User: The target is a DUF6894 domain-containing protein from Sphingomonas: MTHFLFHLHECGVVTEDEEGRDLPDFESARHHAEIAARAIICAELEDGDICLGCHIEIENRDTGERHIVAFRDVVRIVGE

The starting design is an antibody Fv: VH: QVQLVQSGAEVKKPGSSVKVSCKASGGKFTVLTISWVRQAPGQGLEYLGEVNLVYFIENYNKKFKGRVTITADKSTSTAYMELSSLRSEDTAVYYCARSASPAFGGSSSIGYWGQGTMVTVSS VL: DVVMTQSPLSLPVTLGQPASISCRSSQSLVYSEGNNLLNWFQQRPGQSPRRLIYKASNRDSGVPDRFSGSGSGTDFTLKISRVEAEDVGVYYCMQNLELPLTFGQGTKLEIK

Predicted complex (target, then binder):
Amino acid sequence: MTHFLFHLHECGVVTEDEEGRDLPDFESARHHAEIAARAIICAELEDGDICLGCHIEIENRDTGERHIVAFRDVVRIVGE
Amino acid sequence: QVQLVQSGAEVKKPGSSVKVSCKASGGKFTVLTISWVRQAPGQGLEYLGEVNLVYFIENYNKKFKGRVTITADKSTSTAYMELSSLRSEDTAVYYCARSASPAFGGSSSIGYWGQGTMVTVSS
Amino acid sequence: DVVMTQSPLSLPVTLGQPASISCRSSQSLVYSEGNNLLNWFQQRPGQSPRRLIYKASNRDSGVPDRFSGSGSGTDFTLKISRVEAEDVGVYYCMQNLELPLTFGQGTKLEIK
Repeated sequence: MTHFLFHLHECGVVTEDEEGRDLPDFESARHHAEIAARAIICAELEDGDICLGCHIEIENRDTGERHIVAFRDVVRIVGE
Repeated sequence: QVQLVQSGAEVKKPGSSVKVSCKASGGKFTVLTISWVRQAPGQGLEYLGEVNLVYFIENYNKKFKGRVTITADKSTSTAYMELSSLRSEDTAVYYCARSASPAFGGSSSIGYWGQGTMVTVSS
Repeated sequence: DVVMTQSPLSLPVTLGQPASISCRSSQSLVYSEGNNLLNWFQQRPGQSPRRLIYKASNRDSGVPDRFSGSGSGTDFTLKISRVEAEDVGVYYCMQNLELPLTFGQGTKLEIK
């Protein structure tokens, strides 16, 4: 188990994750961030907005390694 | 710079209601849990309830369920707590608080607190 | 509901000396391996509470390193290695494993 932090970046505004979550590996952390990003997209859609420039930054607290899950990459627009 | 700013002190009569506001800034309001906690004079801290703003899930302490209503207005980044059927023992400072991190389905948490709102219930 | 019990409830301390506050829960606060959902808050006189410690042992941002948390399961401790005048106030533990969130009774720290 590795402790990952999930920071939300929204157009220059950062909501930092100070508590984090234990997950077995980076693929599990990426999947968790994808679920979280889709939940945020669903919540904002009631106002007619989707922030495709937003992202979740995954930080491995032990190594300091960081990865990005972009909101544009967690959804696919179909029927265009 | 996280900030929670609450409405001003209130004096109420028994049997009436009070509605306290809590304006949040510094971060994304719609990914938080907003919690309400009170403190009677010289007493400890007591949880009233919360709202998870990602999913609009409300949870109330059963001790107060039926008297406490927690709502939010995302257009103003403001949460509200209404306590009805006030009694003298409801005299307390009422705090709003928010989660330290986005509330994506992990544990509830309290990371930051408002300045408190004194509510005095007297005849 | 999870019952949180603090001791002592009153803690007079000589300036510069260590202080230790105990918190016990009526059930285990283990959420996952190595994660205990126990928090410590400081409330200075006339002020709102401020989080010091989360997940039993993690210091919040801006909290001096003289504060430390330890423990697991049902028994937890907050330690102040050298008490300073600004540390006067009431200290609360809180569990966030289950709703409703529940607090200990508070420990009032005073300088002798």

What is the site like?

Reply: It includes an acidic loop, Glu16 to Gly20, strand residues such as Phe6 and Leu8, and a helical surface carrying Ala36, Ala39, Ile40 and more acidic side chains. Structures and outcomes alike are computed here, with nothing measured in an assay. Antibody residues are marked heavy or light and numbered sequentially along each chain; unmarked residues are the target's.

User: What does heavy glycine 105 to valine do in the first round?

Reply: This CDR-H3 glycine has no contacts to report, because the starting design cannot be placed reliably on the target. With valine, predicted affinity rises sharply. Heavy Val105 rests against Phe6, Asp17 and Gly20, and its backbone hydrogen-bonds to Arg21. It probably fills space that glycine leaves empty and may stiffen the loop. This becomes the running best.

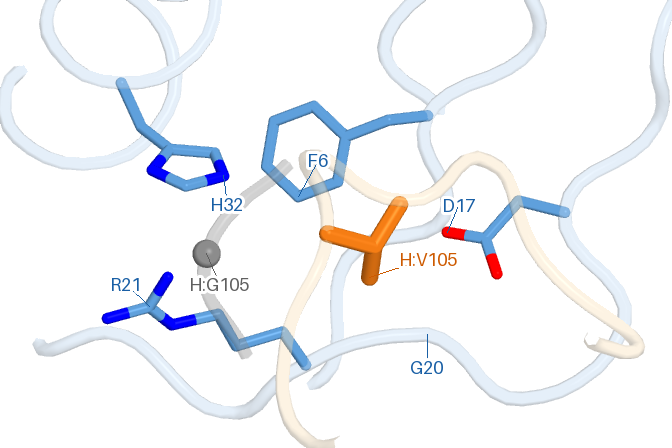
Heavy glycine 105 to valine near Phe6, Asp17 and Arg21, with the old binder laid onto the new pose, the old residue gray, the new orange and target residues blue. In every panel, a dashed line is a polar contact in that particular model; the description keeps to bonds found in a majority of the models.

User: What about heavy serine 101 to lysine?

Reply: This CDR-H3 serine lies against Asp17, hydrogen-bonding to it and to the Glu19 backbone. Predicted affinity falls steeply, so serine stays. Lysine forms a salt bridge with Glu19, but both hydrogen bonds go. A small hydroxyl seems to suit this spot better than a long, charged side chain, even one of complementary charge.

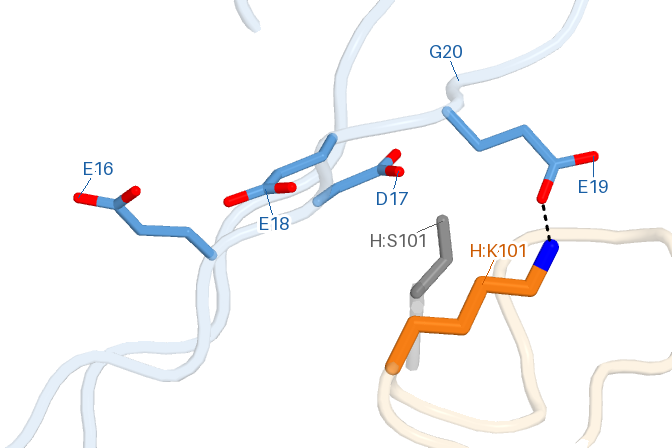
Heavy serine 101 to lysine, beside Asp17 and Glu19.

User: How do heavy valine 54 to leucine, heavy serine 101 to proline and heavy proline 102 to leucine fare together?

Reply: Heavy Val54, in CDR-H2, only grazes Ala39, while the other two sit against Asp17. Predicted affinity falls, and none is carried forward. The pose shifts: heavy Leu54 meets Ala36, Ala39 and Ile40, heavy Pro101 lies along Thr15 to Asp17, and heavy Leu102 reaches Phe6 and Ile56. Losing the serine's hydrogen bonds may outweigh this new packing, but the round isolates no substitution.

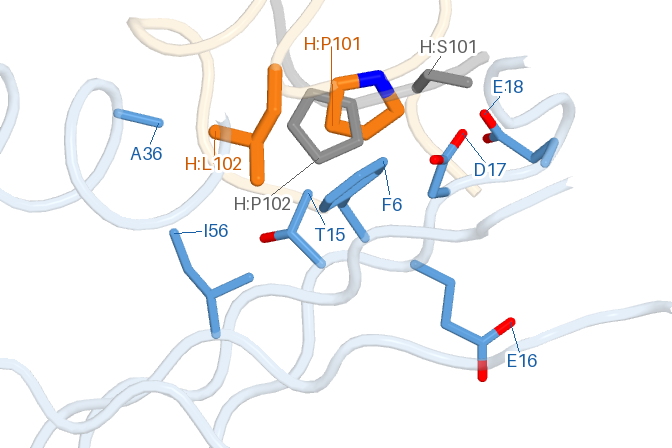
Heavy serine 101 to proline and heavy proline 102 to leucine, with Phe6, Asp17 and Ile56.

User: And heavy tyrosine 55 to glutamate, heavy phenylalanine 104 to isoleucine and light tyrosine 31 to phenylalanine?

Reply: Heavy Tyr55 touches Ala39, heavy Phe104 in CDR-H3 nestles among Phe6, Ala36, Ile40 and Ile56, and light Tyr31 skims Arg21. There is a large fall in predicted affinity, and the set is dropped. Heavy Ile104 keeps only Ala36, heavy Glu55 finds no stable partner, and light Phe31 still skims Arg21. Lost aromatic packing is a plausible cause, as is adding negative charge near an acidic target.

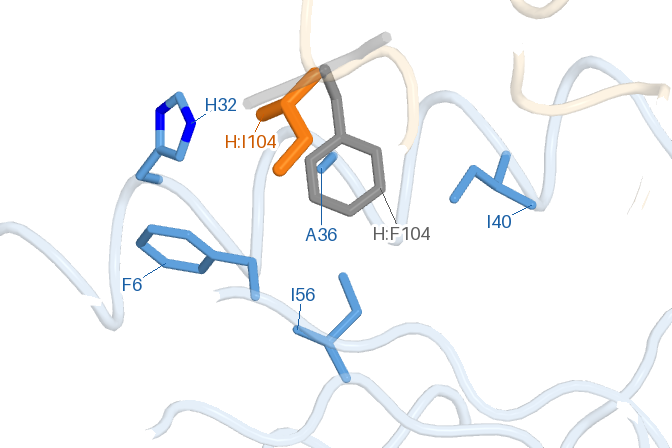
Heavy phenylalanine 104 to isoleucine, among Phe6, Ala36, Ile40 and Ile56.

User: What follows from heavy valine 31 to methionine, heavy serine 101 to proline and heavy valine 105 to threonine?

Reply: Heavy Val31, in CDR-H1, contacts Leu8, Thr15 and Ile40; heavy Ser101 bonds to the acidic loop, and heavy Val105 lies between that loop and Phe6. Predicted affinity falls a long way, leaving the running best in place. No reliable binding arrangement emerges, so contacts cannot show which substitution is responsible.

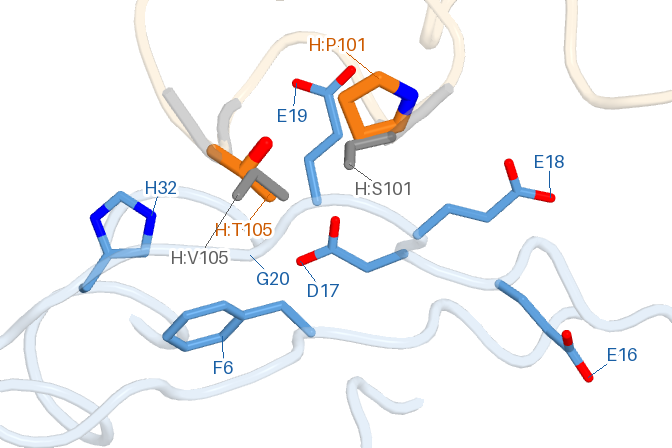
Heavy valine 105 to threonine and heavy serine 101 to proline, with Phe6, Asp17 and Glu19.

User: What about heavy glycine 27 to lysine, heavy phenylalanine 56 to leucine and heavy valine 105 to histidine?

Reply: The glycine brushes Val13 to Thr15, the phenylalanine touches Ala43, and the valine meets Phe6, Asp17 and Gly20. Predicted affinity holds about level, and none is kept. Heavy Lys27 and heavy Leu56 make only glancing contact. Heavy His105 still leans on Phe6 and Asp17 and hydrogen-bonds to Asp17 and His32, perhaps offsetting hydrogen bonds lost elsewhere.

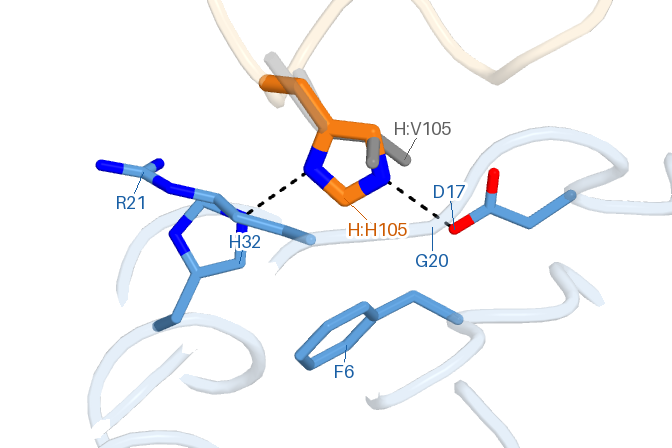
Heavy valine 105 to histidine, near Phe6, Asp17 and His32.

User: How does light tyrosine 54 to lysine do?

Reply: This framework tyrosine hydrogen-bonds to the Glu18 backbone and lies against Glu19. Predicted affinity falls, so tyrosine remains. Lysine keeps the bond but loses the packing, and the hydrogen bonds from heavy Ser109 to Glu19 and light Lys55 to Gly20 disappear. The ring probably supports this polar network.

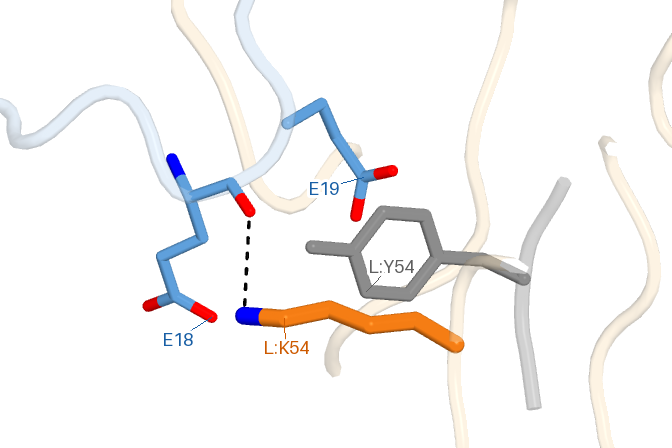
Light tyrosine 54 to lysine, beside Glu18 and Glu19.

User: And heavy valine 54 to leucine on its own?

Reply: The valine hardly reaches Ala39. Predicted affinity rises, and leucine joins heavy Val105 in the running best. It settles against Ala39 and Ile40, suggesting that the longer hydrophobic side chain closes a gap at the helix, although heavy Tyr55 loses Ala39 and heavy Phe56 loses Ala43. The third round's fall therefore probably involves its CDR-H3 substitutions.

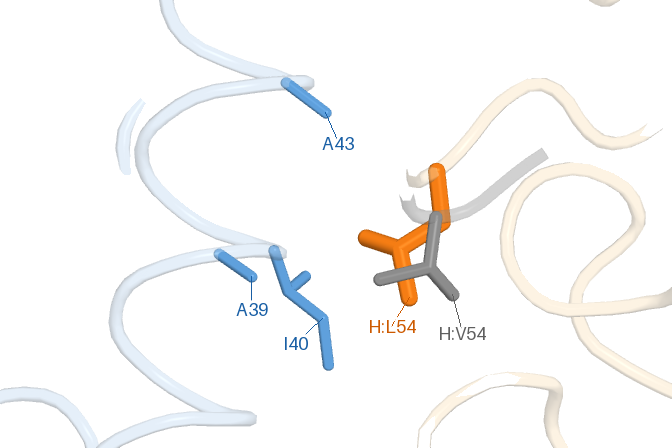
Heavy valine 54 to leucine, with Ala39, Ile40 and Ala43.

User: What does heavy serine 101 to histidine do?

Reply: The serine still bonds to Asp17 and the Glu19 backbone. Predicted affinity falls sharply, and histidine is discarded. It touches both residues but hydrogen-bonds to neither. Lysine and proline lack those bonds too, which points to the hydroxyl as the feature that matters.

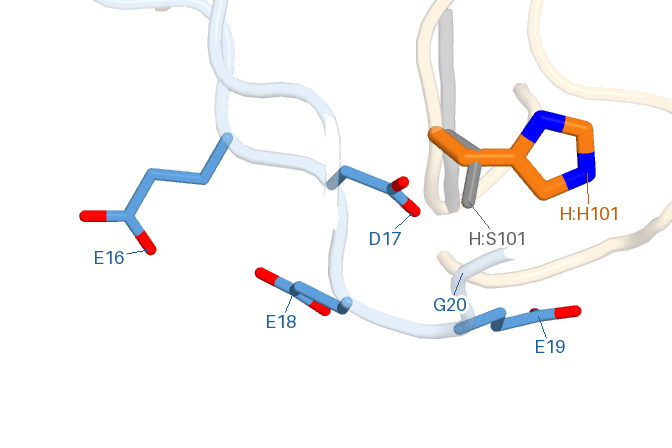
Heavy serine 101 to histidine, beside Asp17 and Glu19.

User: And light glutamate 33 to aspartate?

Reply: This CDR-L1 glutamate has no lasting contact with the target. Predicted affinity is essentially unchanged, and the running best stands. Aspartate touches Asp22, where repulsion between like charges may cancel any benefit from packing.

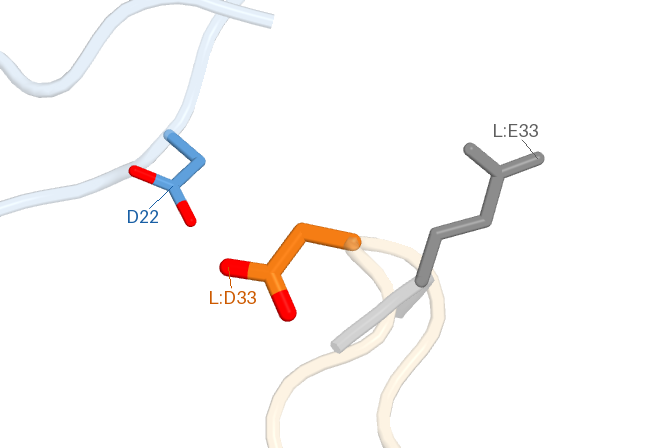
Light glutamate 33 to aspartate near Asp22, with the old binder laid onto the new pose.

User: What if light glutamate 33 to aspartate comes with heavy phenylalanine 56 to lysine and heavy serine 107 to proline?

Reply: Heavy Phe56, in CDR-H2, now rests on Glu46; the other two have no steady target partner. Predicted affinity rises, and all three enter the running best. Heavy Lys56 forms a salt bridge with Glu46, light Asp33 again meets Asp22, and heavy Pro107 makes no consistent contact. Since the aspartate alone changes little, the salt bridge or a stiffer CDR-H3 may explain the gain, but their shares cannot be separated.

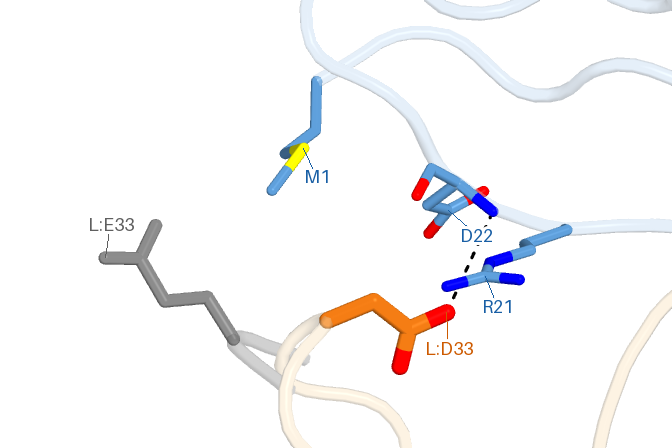
Light glutamate 33 to aspartate near Met1, Arg21 and Asp22, with the old binder laid onto the new pose.

User: How about light aspartate 60 to phenylalanine?

Reply: This CDR-L2 aspartate sits near the like charge of Glu18. Predicted affinity hardly moves, so aspartate stays. Phenylalanine removes the charge but only brushes Glu18, suggesting that the repulsion costs little.

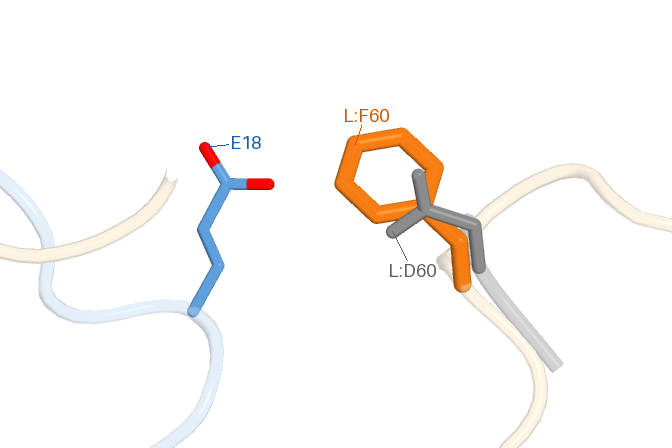
Light aspartate 60 to phenylalanine, beside Glu18.

User: And light tyrosine 31 to phenylalanine alone?

Reply: This CDR-L1 tyrosine just reaches Arg21. Predicted affinity stays about the same, and the substitution is not kept. Phenylalanine makes the same faint contact, so the hydroxyl looks dispensable and the fourth round's fall more likely comes from the heavy chain.

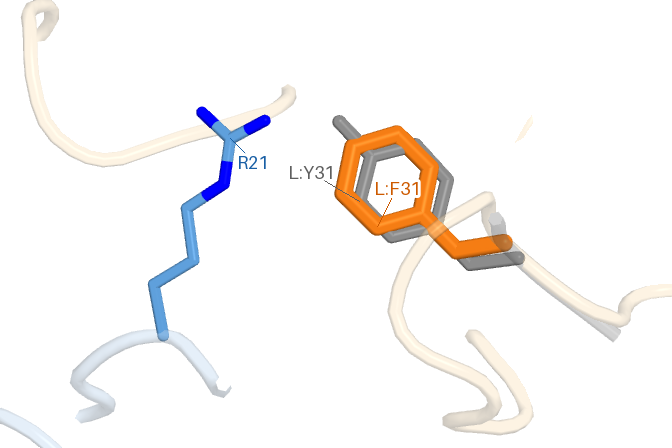
Light tyrosine 31 to phenylalanine, beside Arg21.

User: What happens with heavy proline 102 to isoleucine?

Reply: The proline presses against Asp17. Predicted affinity falls, and proline is retained. Isoleucine merely grazes Leu8, heavy Ser101 loses its bond to Glu19, and heavy Phe104 trades Ile40 for Phe6. Proline may hold CDR-H3 in shape, which would also fit the shifted pose of the variant with leucine here.

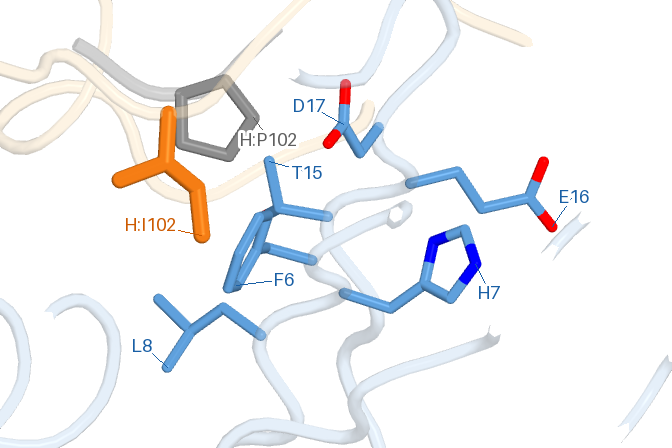
Heavy proline 102 to isoleucine, with Phe6, Leu8 and Asp17.

User: What about heavy lysine 28 to glutamine?

Reply: This CDR-H1 lysine lies along Leu8 and Glu10, forms salt bridges with Glu10 and Glu44, and bonds through its backbone to Thr15. Predicted affinity holds steady, and lysine stays. Glutamine preserves the packing and backbone bond without the salt bridges, so the charge appears to add little.

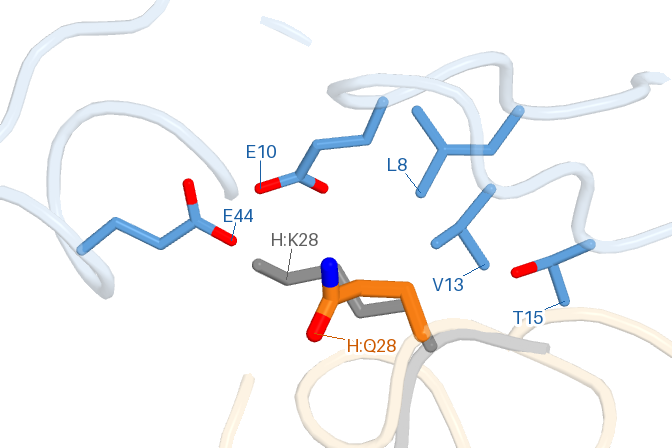
Heavy lysine 28 to glutamine, with Leu8, Glu10, Thr15 and Glu44.

User: And light asparagine 35 to lysine?

Reply: This CDR-L1 asparagine hydrogen-bonds to Asp22. Predicted affinity shows no real change, so the running best stands. Lysine makes a salt bridge with Asp22 instead, apparently an even exchange of polar contacts.

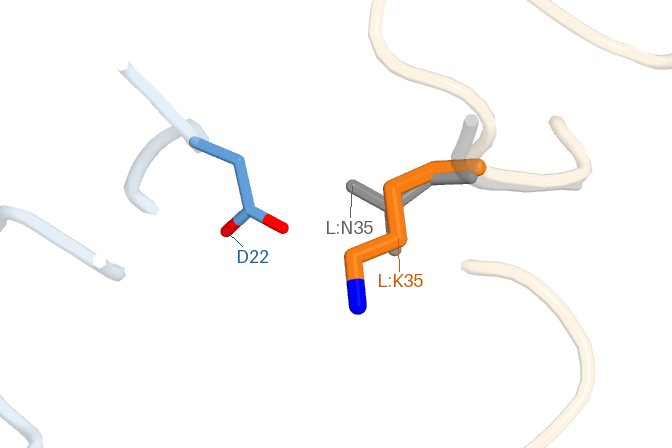
Light asparagine 35 to lysine, beside Asp22.

User: How does heavy alanine 100 to arginine fare?

Reply: This CDR-H3 alanine touches Glu19 and shares a backbone-to-backbone hydrogen bond with Glu18. Predicted affinity remains level, and alanine is kept. Arginine retains that bond and adds a salt bridge with Glu18, whose benefit may be spent on shedding water and ordering a flexible side chain.

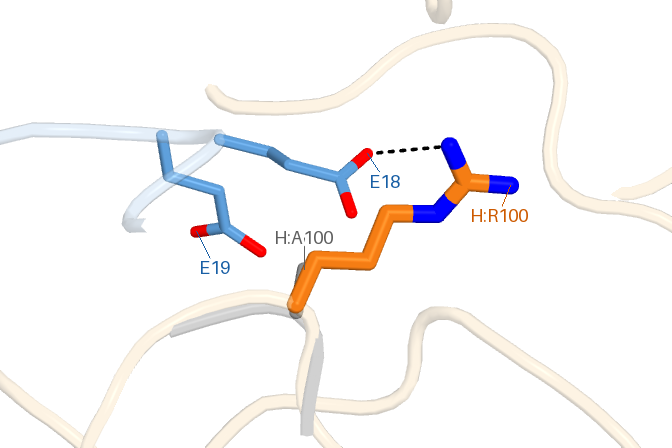
Heavy alanine 100 to arginine, beside Glu18 and Glu19.

User: And heavy lysine 28 to tyrosine?

Reply: The lysine contacts Leu8, Glu10, Thr15 and Glu44 as before. Predicted affinity is much the same, so tyrosine is not adopted. It lies against Leu8, Glu10 and Glu44, hydrogen-bonds to Glu44 and keeps the backbone bond to Thr15. As with glutamine, packing and backbone contact seem sufficient.

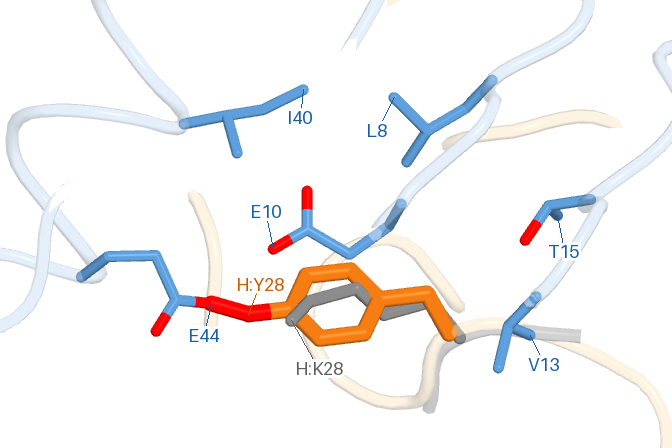
Heavy lysine 28 to tyrosine, with Leu8, Glu10, Thr15 and Glu44.

User: Which design ranks highest overall?

Reply: The one from the eleventh round, with predicted affinity far above the start and a confidently modelled interface. It carries heavy Leu54, heavy Lys56, heavy Val105, heavy Pro107 and light Asp33.

Its sequence is: VH: QVQLVQSGAEVKKPGSSVKVSCKASGGKFTVLTISWVRQAPGQGLEYLGEVNLLYKIENYNKKFKGRVTITADKSTSTAYMELSSLRSEDTAVYYCARSASPAFVGPSSIGYWGQGTMVTVSS VL: DVVMTQSPLSLPVTLGQPASISCRSSQSLVYSDGNNLLNWFQQRPGQSPRRLIYKASNRDSGVPDRFSGSGSGTDFTLKISRVEAEDVGVYYCMQNLELPLTFGQGTKLEIK

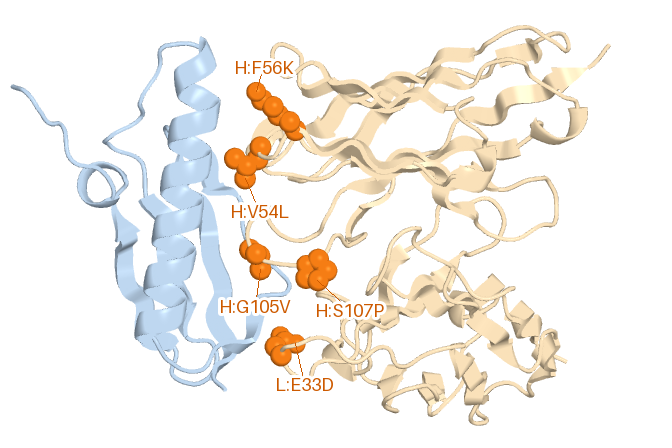
The whole final complex, with the target pale blue, the binder pale orange and side chains that differ from the start as orange spheres.

User: What does this target want from a binder?

Reply: The predictions favor precise hydrogen bonding to the acidic loop, with hydrophobic packing beside it. At the loop, that means a small hydroxyl at heavy 101, proline at heavy 102 and tyrosine at light 54. For packing, they favor valine over glycine at heavy 105 against Phe6, leucine at heavy 54 against Ala39 and Ile40, and probably an aromatic ring at heavy 104. Lysine at heavy 56 and proline at heavy 107 are supported only in combination, while heavy 28 accepts varied side chains that preserve its packing.

They argue against replacing heavy Ser101, reshaping the adjoining part of CDR-H3 or adding positive charge simply because the target is acidic. New salt bridges from light 35 and heavy 100 leave predicted affinity level, and it falls when lysine displaces the serine at heavy 101 or the tyrosine at light 54.